Designing a minibinder for a 4-fold beta flower domain-containing protein

Our target is a 4-fold beta flower domain-containing protein, or possibly one domain of it. Its site consists mostly of loops, including a repetitive stretch rich in glycine, arginine and proline, with contributions from strand and helix residues.

The target sequence: MELTFYDRNGQPYCYCQDDEHLYTFGGLPIAYIYEESIYSFPGRHLGWFVNGWIYDPNGRALLFTEHANGGPGRPGRGGRPGKAGRGGRPGKGGRAGRPGRPGLTASWSNLTAAEFFNHP

The starting minibinder, 92 residues long: DFEFEVPYDDPDINITYNIKFYTKNNIIILDITVKSKNGGKITEKMEKEAERFAKRFLKDIKEIMGYEKVYGTKERLSDSKIKKKIKLKKIQ

Here is the predicted structure of the unmutated complex.
Amino acid sequence: MELTFYDRNGQPYCYCQDDEHLYTFGGLPIAYIYEESIYSFPGRHLGWFVNGWIYDPNGRALLFTEHANGGPGRPGRGGRPGKAGRGGRPGKGGRAGRPGRPGLTASWSNLTAAEFFNHP
Amino acid sequence: DFEFEVPYDDPDINITYNIKFYTKNNIIILDITVKSKNGGKITEKMEKEAERFAKRFLKDIKEIMGYEKVYGTKERLSDSKIKKKIKLKKIQ
């Protein structure tokens, strides 16, 4: 199933084609989904994927899909750019322990998507 | 340190990014291989397309990972194969 993730301005930021790996439209692999969590490839816990939304560590909404339910009011979705190509899959490091999930809010995150995904 | 490959599938060219992170030194080495499919000659149009892909990829690395290009080199191995090597360093 293919999902596109849109930011608070309705702009497409990244996509997922295999229910697991997130890529930018330039083809950079940036994170992966494990159960309801988002991890960096080295294994750092970044946030949550619940009800069609990516949430930050404080339970604020960062990105939404067309299937999103709950969360803040959503803008209209911008057109998706063409994908650069089929992305490869980086190796995954050992996952950090999953933190307790925060209460999920109807507030937008104070992070940009780049800040959220900016982890070695 | 860690590394991975990201292949791209284009109708006319194969592009492979090999990305190695040197976390202690805050350096990324990005090796880009561009090959013509079917062994044909890499045209100017193909090179421009490969440059467009690289530009998008480097933008993402800068915006998301905080690394910017310091320099790059290009080597034409044959009429059908080009290699580029790009050094990136962590922004401040």

Every structure and binding outcome here comes from prediction, and none has been measured. Each variant makes one or more replacements in the binder and is compared with the parent sequence, meaning the best design up to that point.

1. Does p.Pro7Glu make this a better or a worse binder? A better one, by prediction, and it becomes the parent sequence. Pro7, in the binder's first strand, rests against target Gly88, whereas Glu7 only grazes target Arg86, Gly87 and Gly88. Proline lacks an amide hydrogen and restricts the backbone, so removing it may help the strand lie alongside the target loop, although the contacts do not establish this.

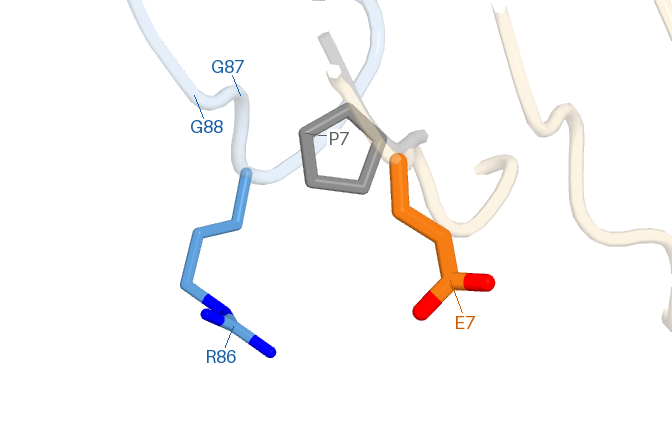
The p.Pro7Glu replacement, with the old side chain gray, the new one orange, and target Arg86, Gly87 and Gly88 blue. Throughout, dashed lines are the polar contacts of just the one model drawn; the description keeps to bonds found in a majority of the models.

2. What do p.Phe57Ile and p.Lys90Tyr together do to binding? They greatly reduce predicted binding, so the parent sequence stays. Phe57, on the binder's helix, lies against target Gly27 and Leu28, while binder Lys90, in the fifth strand, just brushes target Pro120. The variant cannot be placed reliably on the target. Losing the flat ring is a plausible cause, but the two replacements cannot be separated.

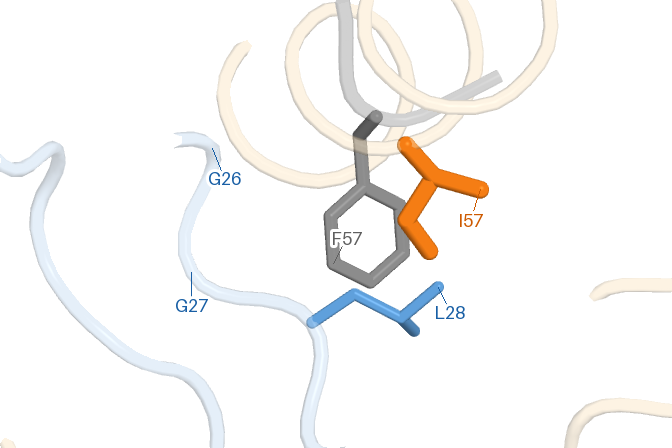
The p.Phe57Ile replacement beside target Gly26, Gly27 and Leu28.

3. True or false: p.Val6Phe, p.Tyr8Lys, p.Ile64Val and p.Met65Phe together boost affinity? True, predicted affinity rises, and all four are carried forward. In the binder's first strand, Val6 touches target Gly88, while the larger Phe6 also reaches Pro29, Arg89 and Pro90. Binder Lys8 keeps the tyrosine's hydrogen bond to the backbone of target Gly27 and adds others to Gly85, Gly87 and Gly88, whose lack of side chains leaves the backbone accessible. On the helix, Val64 keeps target Ile30 and gains Leu28 but gives up Ala114, Phe117 and Asn118. Binder Phe65 settles against target Leu28, where Met65 only grazes target Asn118. The credit belongs to the group.

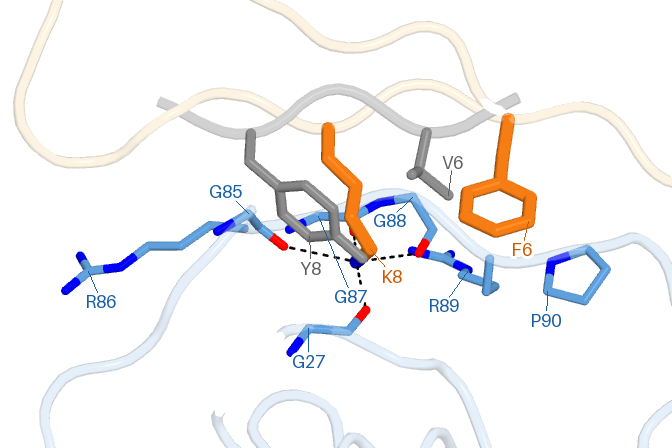
The p.Tyr8Lys and p.Val6Phe replacements with target Gly27 and Gly85 through Pro90.

4. Would you expect a better or a worse binder from p.Phe4Tyr? A far worse one in the model, and it is set aside. Phe4, in the binder's first strand, sits against target Pro42 and Pro90, and with tyrosine no dependable complex emerges. The added hydroxyl may lack a suitable partner in this parent sequence.

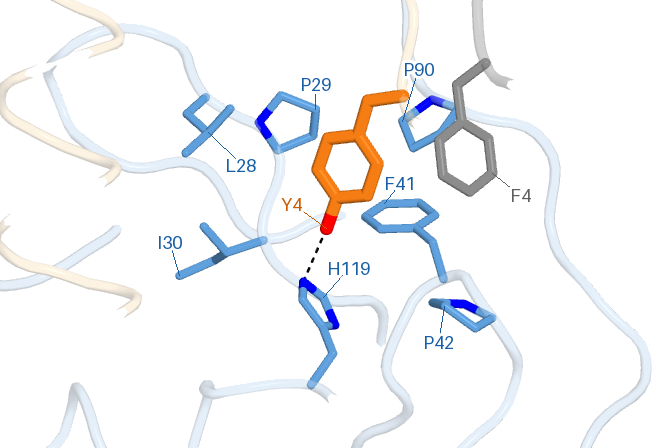
The p.Phe4Tyr replacement among target residues including Pro29, Phe41, Pro42 and Pro90.

5. How does binding respond to p.Thr23Ile with p.Asp60Ser? Predicted binding is enhanced, and both enter the parent sequence. Binder position 23, in the second strand, has no steady target contact before or after. On the helix, Ser60 keeps the aspartate's hydrogen bond to target Thr24 and its packing against Thr24 and Leu28, but loses the bond to the Gly26 backbone. A small neutral group may be easier to bury than a charge, though either replacement could be responsible.

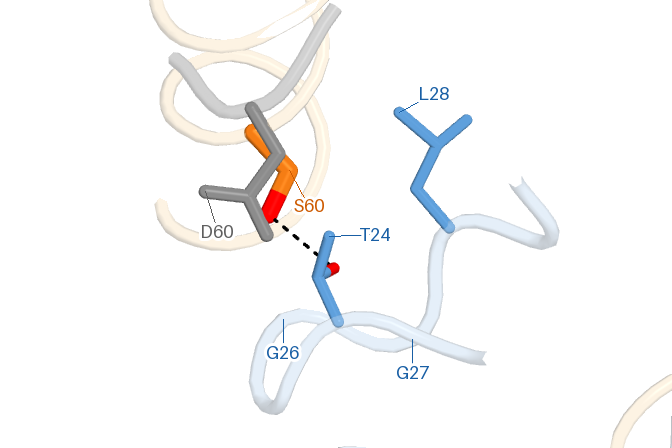
The p.Asp60Ser replacement beside target Thr24, Gly26, Gly27 and Leu28.

6. Is it true that p.Phe4Ile with p.Phe57Leu raises affinity? No, computed affinity falls sharply, and neither is kept. Binder Phe4 meets target Pro42 and Pro90, and binder Phe57 meets target Gly27 and Leu28. The variant finds no convincing position. Both new residues are hydrophobic, which suggests that ring shape or size matters at one or both sites.

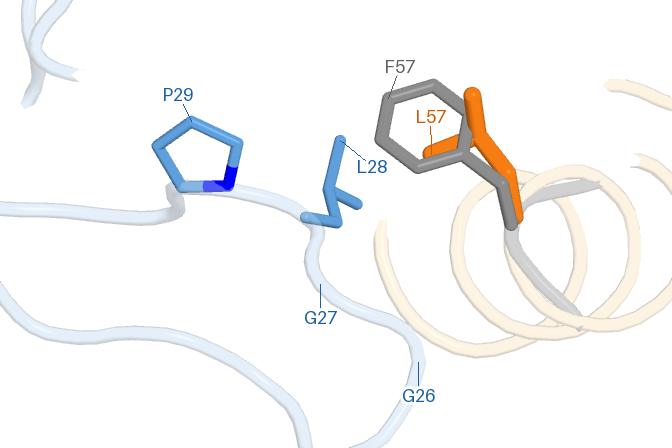
The p.Phe57Leu replacement, laid onto the parent's pose, with target Gly26 through Pro29.

7. Is the binder better or worse with p.Arg56Gln? It is predicted to be worse, so arginine stays. From the binder's helix, Arg56 hydrogen-bonds to the backbones of target Phe25 and Gly82 and leans on Ala84. Gln56 retains only the Ala84 contact. The shorter side chain apparently cannot bridge the two target loops.

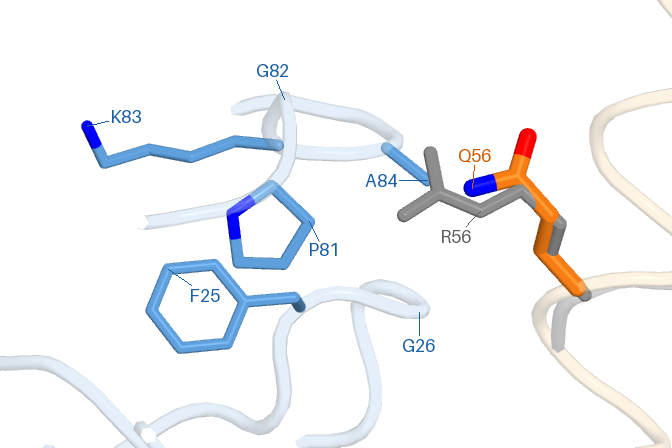
The p.Arg56Gln replacement near target Phe25, Gly82 and Ala84.

8. What is the consequence of combining p.Phe6Val, p.Lys8Leu, p.Arg56Gln and p.Val64Leu? Modelled binding is greatly reduced, and the parent sequence stands. There is no trustworthy complex to inspect, but the binder loses the ring that covers target Pro29 and Pro90, along with the lysine and arginine that bond to target backbone. It also puts a larger residue at position 64, beside target Leu28 and Ile30. Any of these may contribute.

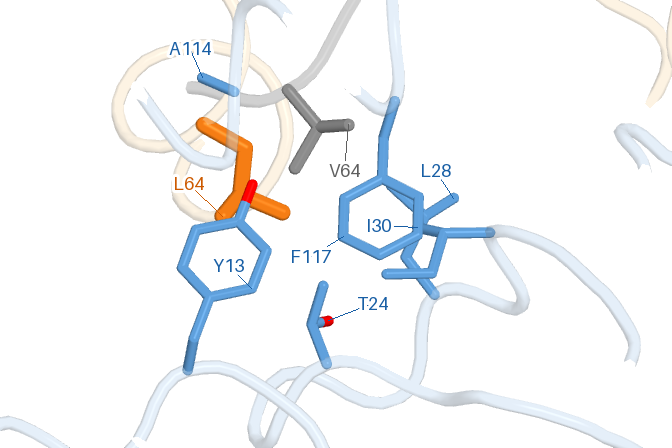
The p.Val64Leu replacement among target residues including Leu28, Ile30 and Phe117.

9. True or false: affinity rises with p.Phe2Asp, p.Phe4Val, p.Lys8Arg and p.Phe65Ile? False; predicted affinity drops steeply, and the set is discarded. In the parent sequence, Phe2 covers target Phe41, Pro42 and Gly93, Phe4 covers target Pro42 and Pro90, and Phe65 covers target Leu28. Removing these rings may explain why no credible complex forms. We cannot judge arginine at binder position 8 separately.

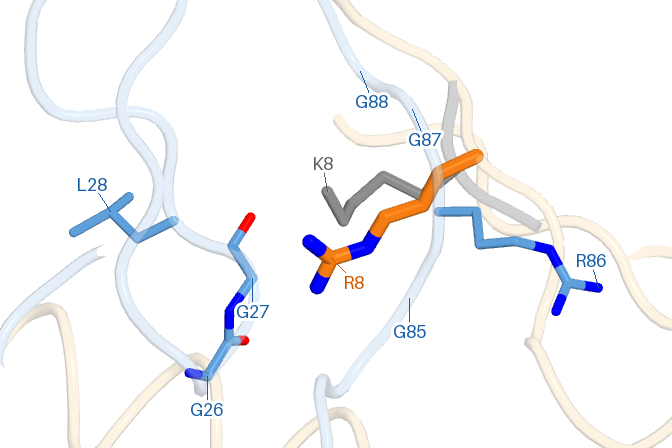
The p.Lys8Arg replacement, laid onto the parent's pose, with target Gly26 through Leu28 and Gly85 through Gly88.

10. Do p.Phe4Met and p.Phe57Trp give a better or a worse binder? A much worse one, according to the prediction, so neither is retained. The variant's placement is uncertain. A flexible methionine may fit target Pro42 and Pro90 less well than a ring does, or tryptophan may be too bulky against target Gly27 and Leu28.

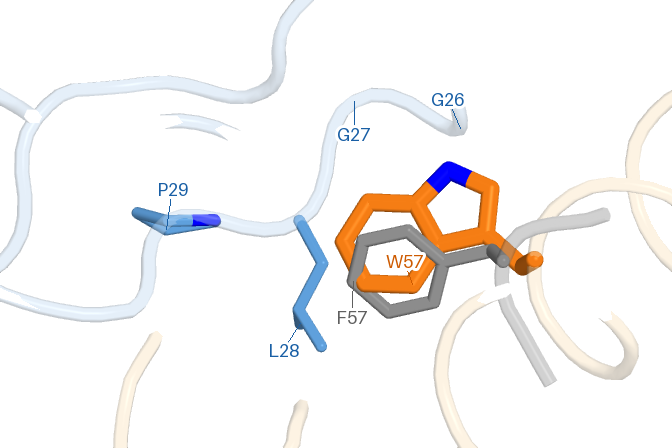
The p.Phe57Trp replacement beside target Gly26, Gly27, Leu28 and Pro29.

11. How would you summarise the effect of p.Lys90Asn? Predicted binding is reduced, and lysine remains. Binder Lys90 only skims target Asn118, while Asn90 has no lasting target contact. Elsewhere, binder Pro11 leaves target Ala84. These small changes do not clearly explain the result.

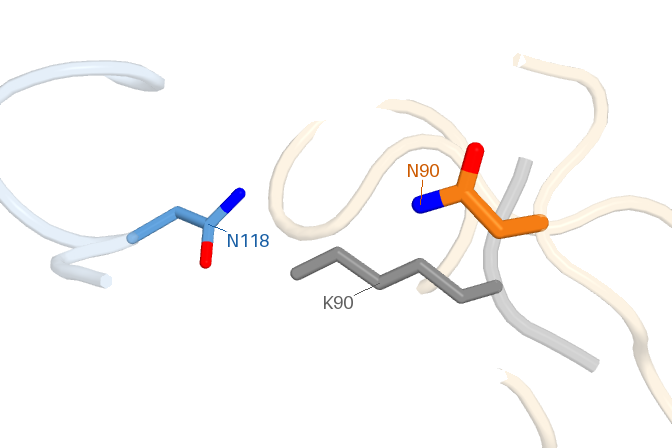
The p.Lys90Asn replacement with target Asn118.

12. Is it true that p.Phe6Tyr, p.Phe21Leu, p.Glu63Gln and p.Phe65Leu strengthen binding? No, expected affinity is far lower, and the parent sequence is unchanged. No reliable arrangement emerges. In the parent, Phe21 has no steady target contact and Glu63 hardly reaches target Ala114. Suspicion therefore falls on binder position 6, against target Pro29 and Pro90, and position 65, against target Leu28, though neither is isolated.

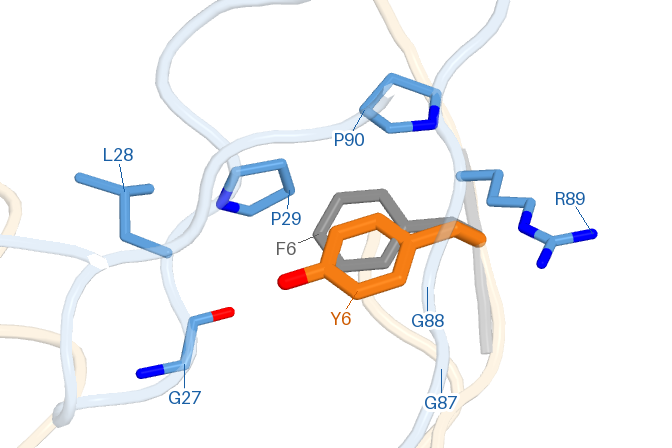
The p.Phe6Tyr replacement, laid onto the parent's pose, near target Pro29, Gly88, Arg89 and Pro90.

13. Does p.Phe65Ser alone leave us with a better or a worse binder? A far worse one by computation, so phenylalanine stays. The ring on the binder's helix rests against target Leu28, and with serine the model cannot settle on a complex. A small polar side chain probably leaves that hydrophobic surface poorly covered.

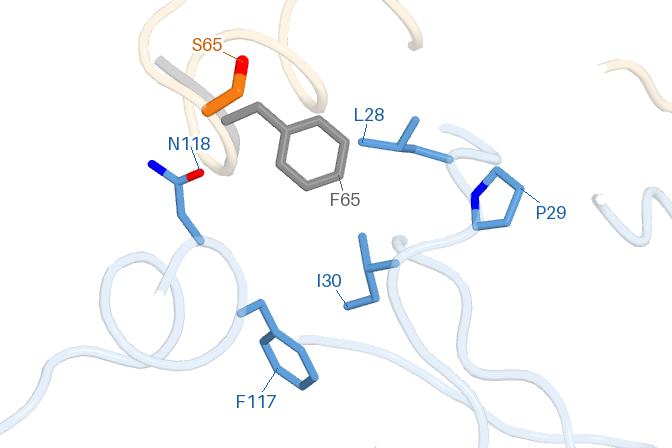
The p.Phe65Ser replacement, laid onto the parent's pose, near target Leu28, Ile30 and Phe117.

14. What does p.Phe4Tyr do to binding in the present parent sequence? It enhances predicted binding and is carried forward. Binder Tyr4 keeps target Pro90, trades Pro42 for Pro120, and hydrogen-bonds to the Pro120 backbone. The same replacement fares badly in variant 4, whose parent differs only in lacking Ile23 and Ser60. One or both apparently allow the tyrosine to find a polar partner, so a replacement's value can depend on the sequence around it.

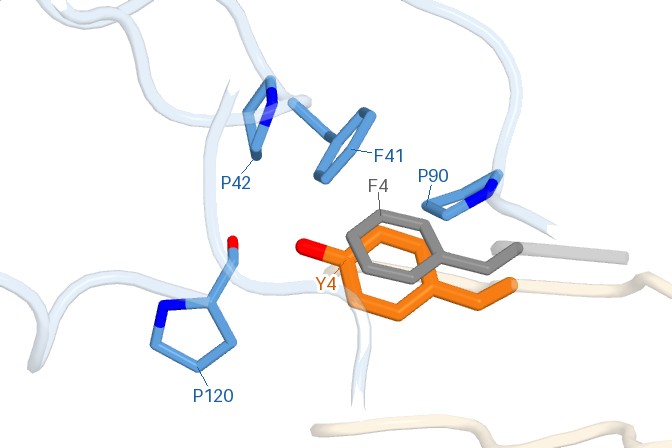
The p.Phe4Tyr replacement with target Phe41, Pro42, Pro90 and Pro120.

15. True or false: p.Thr73Ser increases affinity? False; modelled affinity goes down, and threonine is kept. Neither residue, in the binder's fourth strand, steadily touches the target, yet binder Phe65 loses contact with target Pro120. Threonine generally favors strands more than serine does, so an indirect effect through the fold is possible.

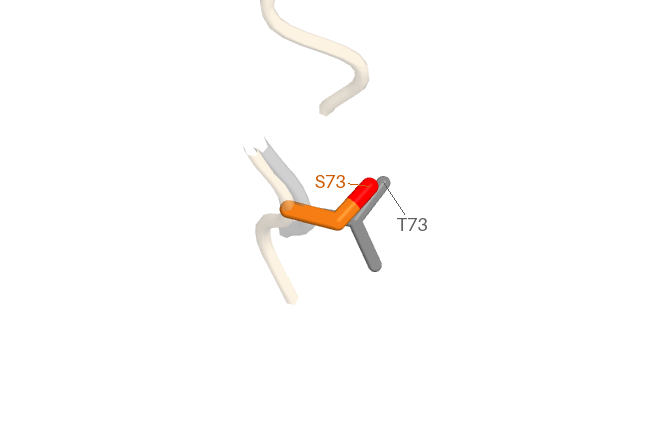
The p.Thr73Ser replacement, with no target residue close enough to be drawn.

16. Would p.Asp9Glu with p.Asp10Tyr make the binder better or worse? Far worse in the prediction, and both are dropped. Asp9, in the binder's first strand, shares a backbone-to-backbone hydrogen bond with target Arg86, whereas Glu9 only brushes target Gly85 and Arg86. In the adjoining binder loop, Tyr10 gains a contact with target Gly85 that Asp10 lacks. However, binder Lys8 loses its bond to target Gly87, and binder Phe6 and Val64 lose target Arg89 and Leu28, respectively. Together the replacements seem to disturb the strand's alignment.

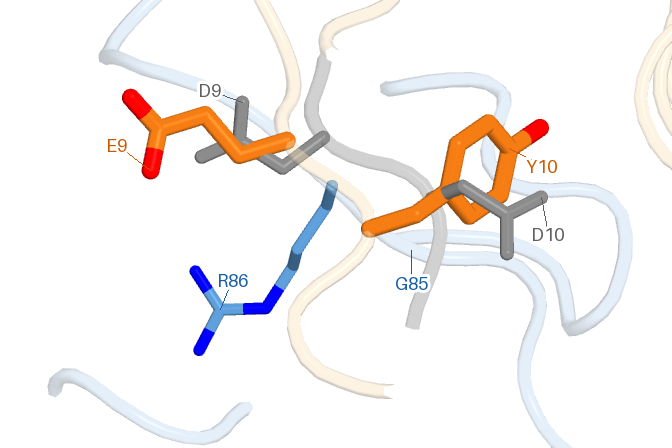
The p.Asp9Glu and p.Asp10Tyr replacements beside target Gly85 and Arg86.

17. What happens to binding with p.Phe21Met and p.Tyr22Arg? Computed binding improves, and both join the parent sequence. In the binder's second strand, Met21 touches target Leu28 as Phe21 does, and position 22 has no steady target contact either way. The gains appear elsewhere, as binder Phe2, Tyr4 and Pro11 reach target Gly93, Phe41 and Gly85, respectively. This suggests a repacking that we cannot assign to either replacement alone.

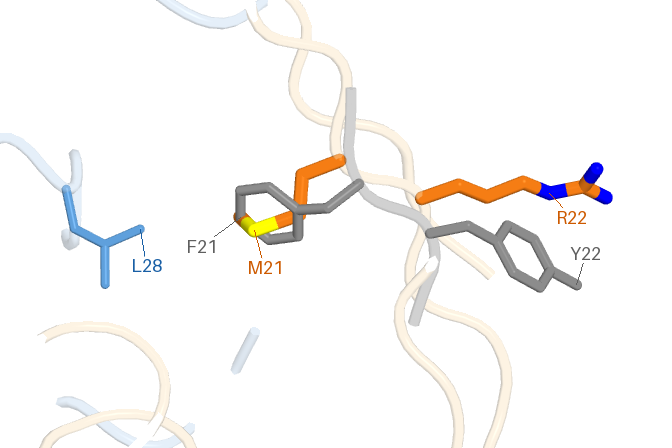
The p.Phe21Met and p.Tyr22Arg replacements with target Leu28.

18. Is it true that p.Met21Phe with p.Arg56Gln boosts affinity? No, predicted affinity falls a long way, and the parent sequence holds. Binder position 21 loses its steady contact with target Leu28, while Gln56 again keeps target Ala84 but lacks the bonds to Phe25 and Gly82. Binder Phe2 and Tyr4 also leave target Phe41, despite some gains elsewhere. Variant 7 suggests that losing the arginine accounts for part of the decline.

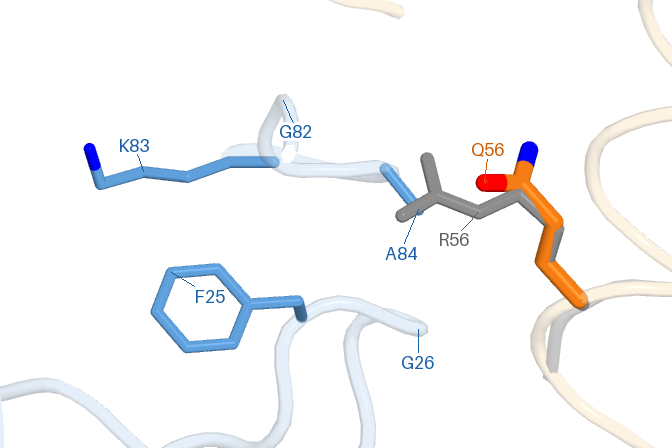
The p.Arg56Gln replacement with target Phe25, Gly26, Gly82, Lys83 and Ala84.

The best design overall is variant 17, predicted to bind far better than the start. It carries p.Phe4Tyr, p.Val6Phe, p.Pro7Glu, p.Tyr8Lys, p.Phe21Met, p.Tyr22Arg, p.Thr23Ile, p.Asp60Ser, p.Ile64Val and p.Met65Phe.

Its sequence: DFEYEFEKDDPDINITYNIKMRIKNNIIILDITVKSKNGGKITEKMEKEAERFAKRFLKSIKEVFGYEKVYGTKERLSDSKIKKKIKLKKIQ

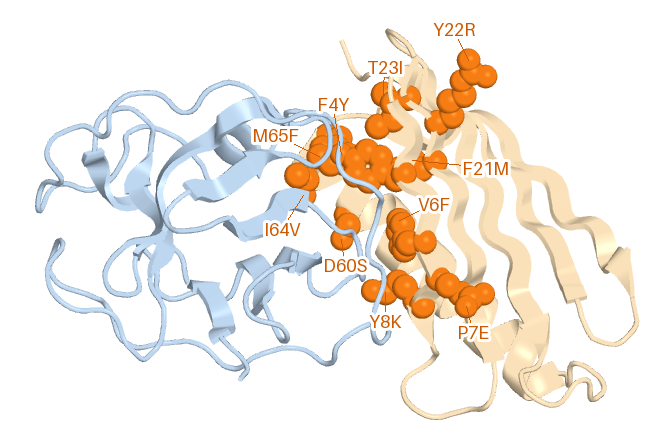
The whole final complex, with the target pale blue, the binder pale orange, and side chains that differ from the start as orange spheres.

So what does this target want from a binder? Along the binder's first strand, the predictions favor aromatic rings at positions 2, 4 and 6, which between them cover target Pro29, Phe41, Pro42 and Pro90. Tyrosine is favored at position 4 only in the background containing Ile23 and Ser60. The predictions also favor hydrogen bonds to the target's loop backbone. Binder Glu7 and Asp9 pair through their own backbones with target Gly88 and Arg86, while the long, positive binder residues Lys8 and Arg56 each bridge two target loops.

On the binder's helix, the favored arrangement surrounds target Leu28 with hydrophobic Phe57, Ile61 and Phe65, joined by Met21 from the second strand. A small polar Ser60 bonds to target Thr24, and binder Val64 covers target Ile30 and Phe117.

The clearest things to avoid in the binder, judging from single replacements, are proline at 7, glutamine at 56 and serine at 65, along with serine at 73 and asparagine at 90 for less evident reasons. The predictions also disfavor variants that remove the rings at 2, 4 or 6, exchange Phe57, or alter Asp9 and Asp10, though that evidence comes only from combined replacements.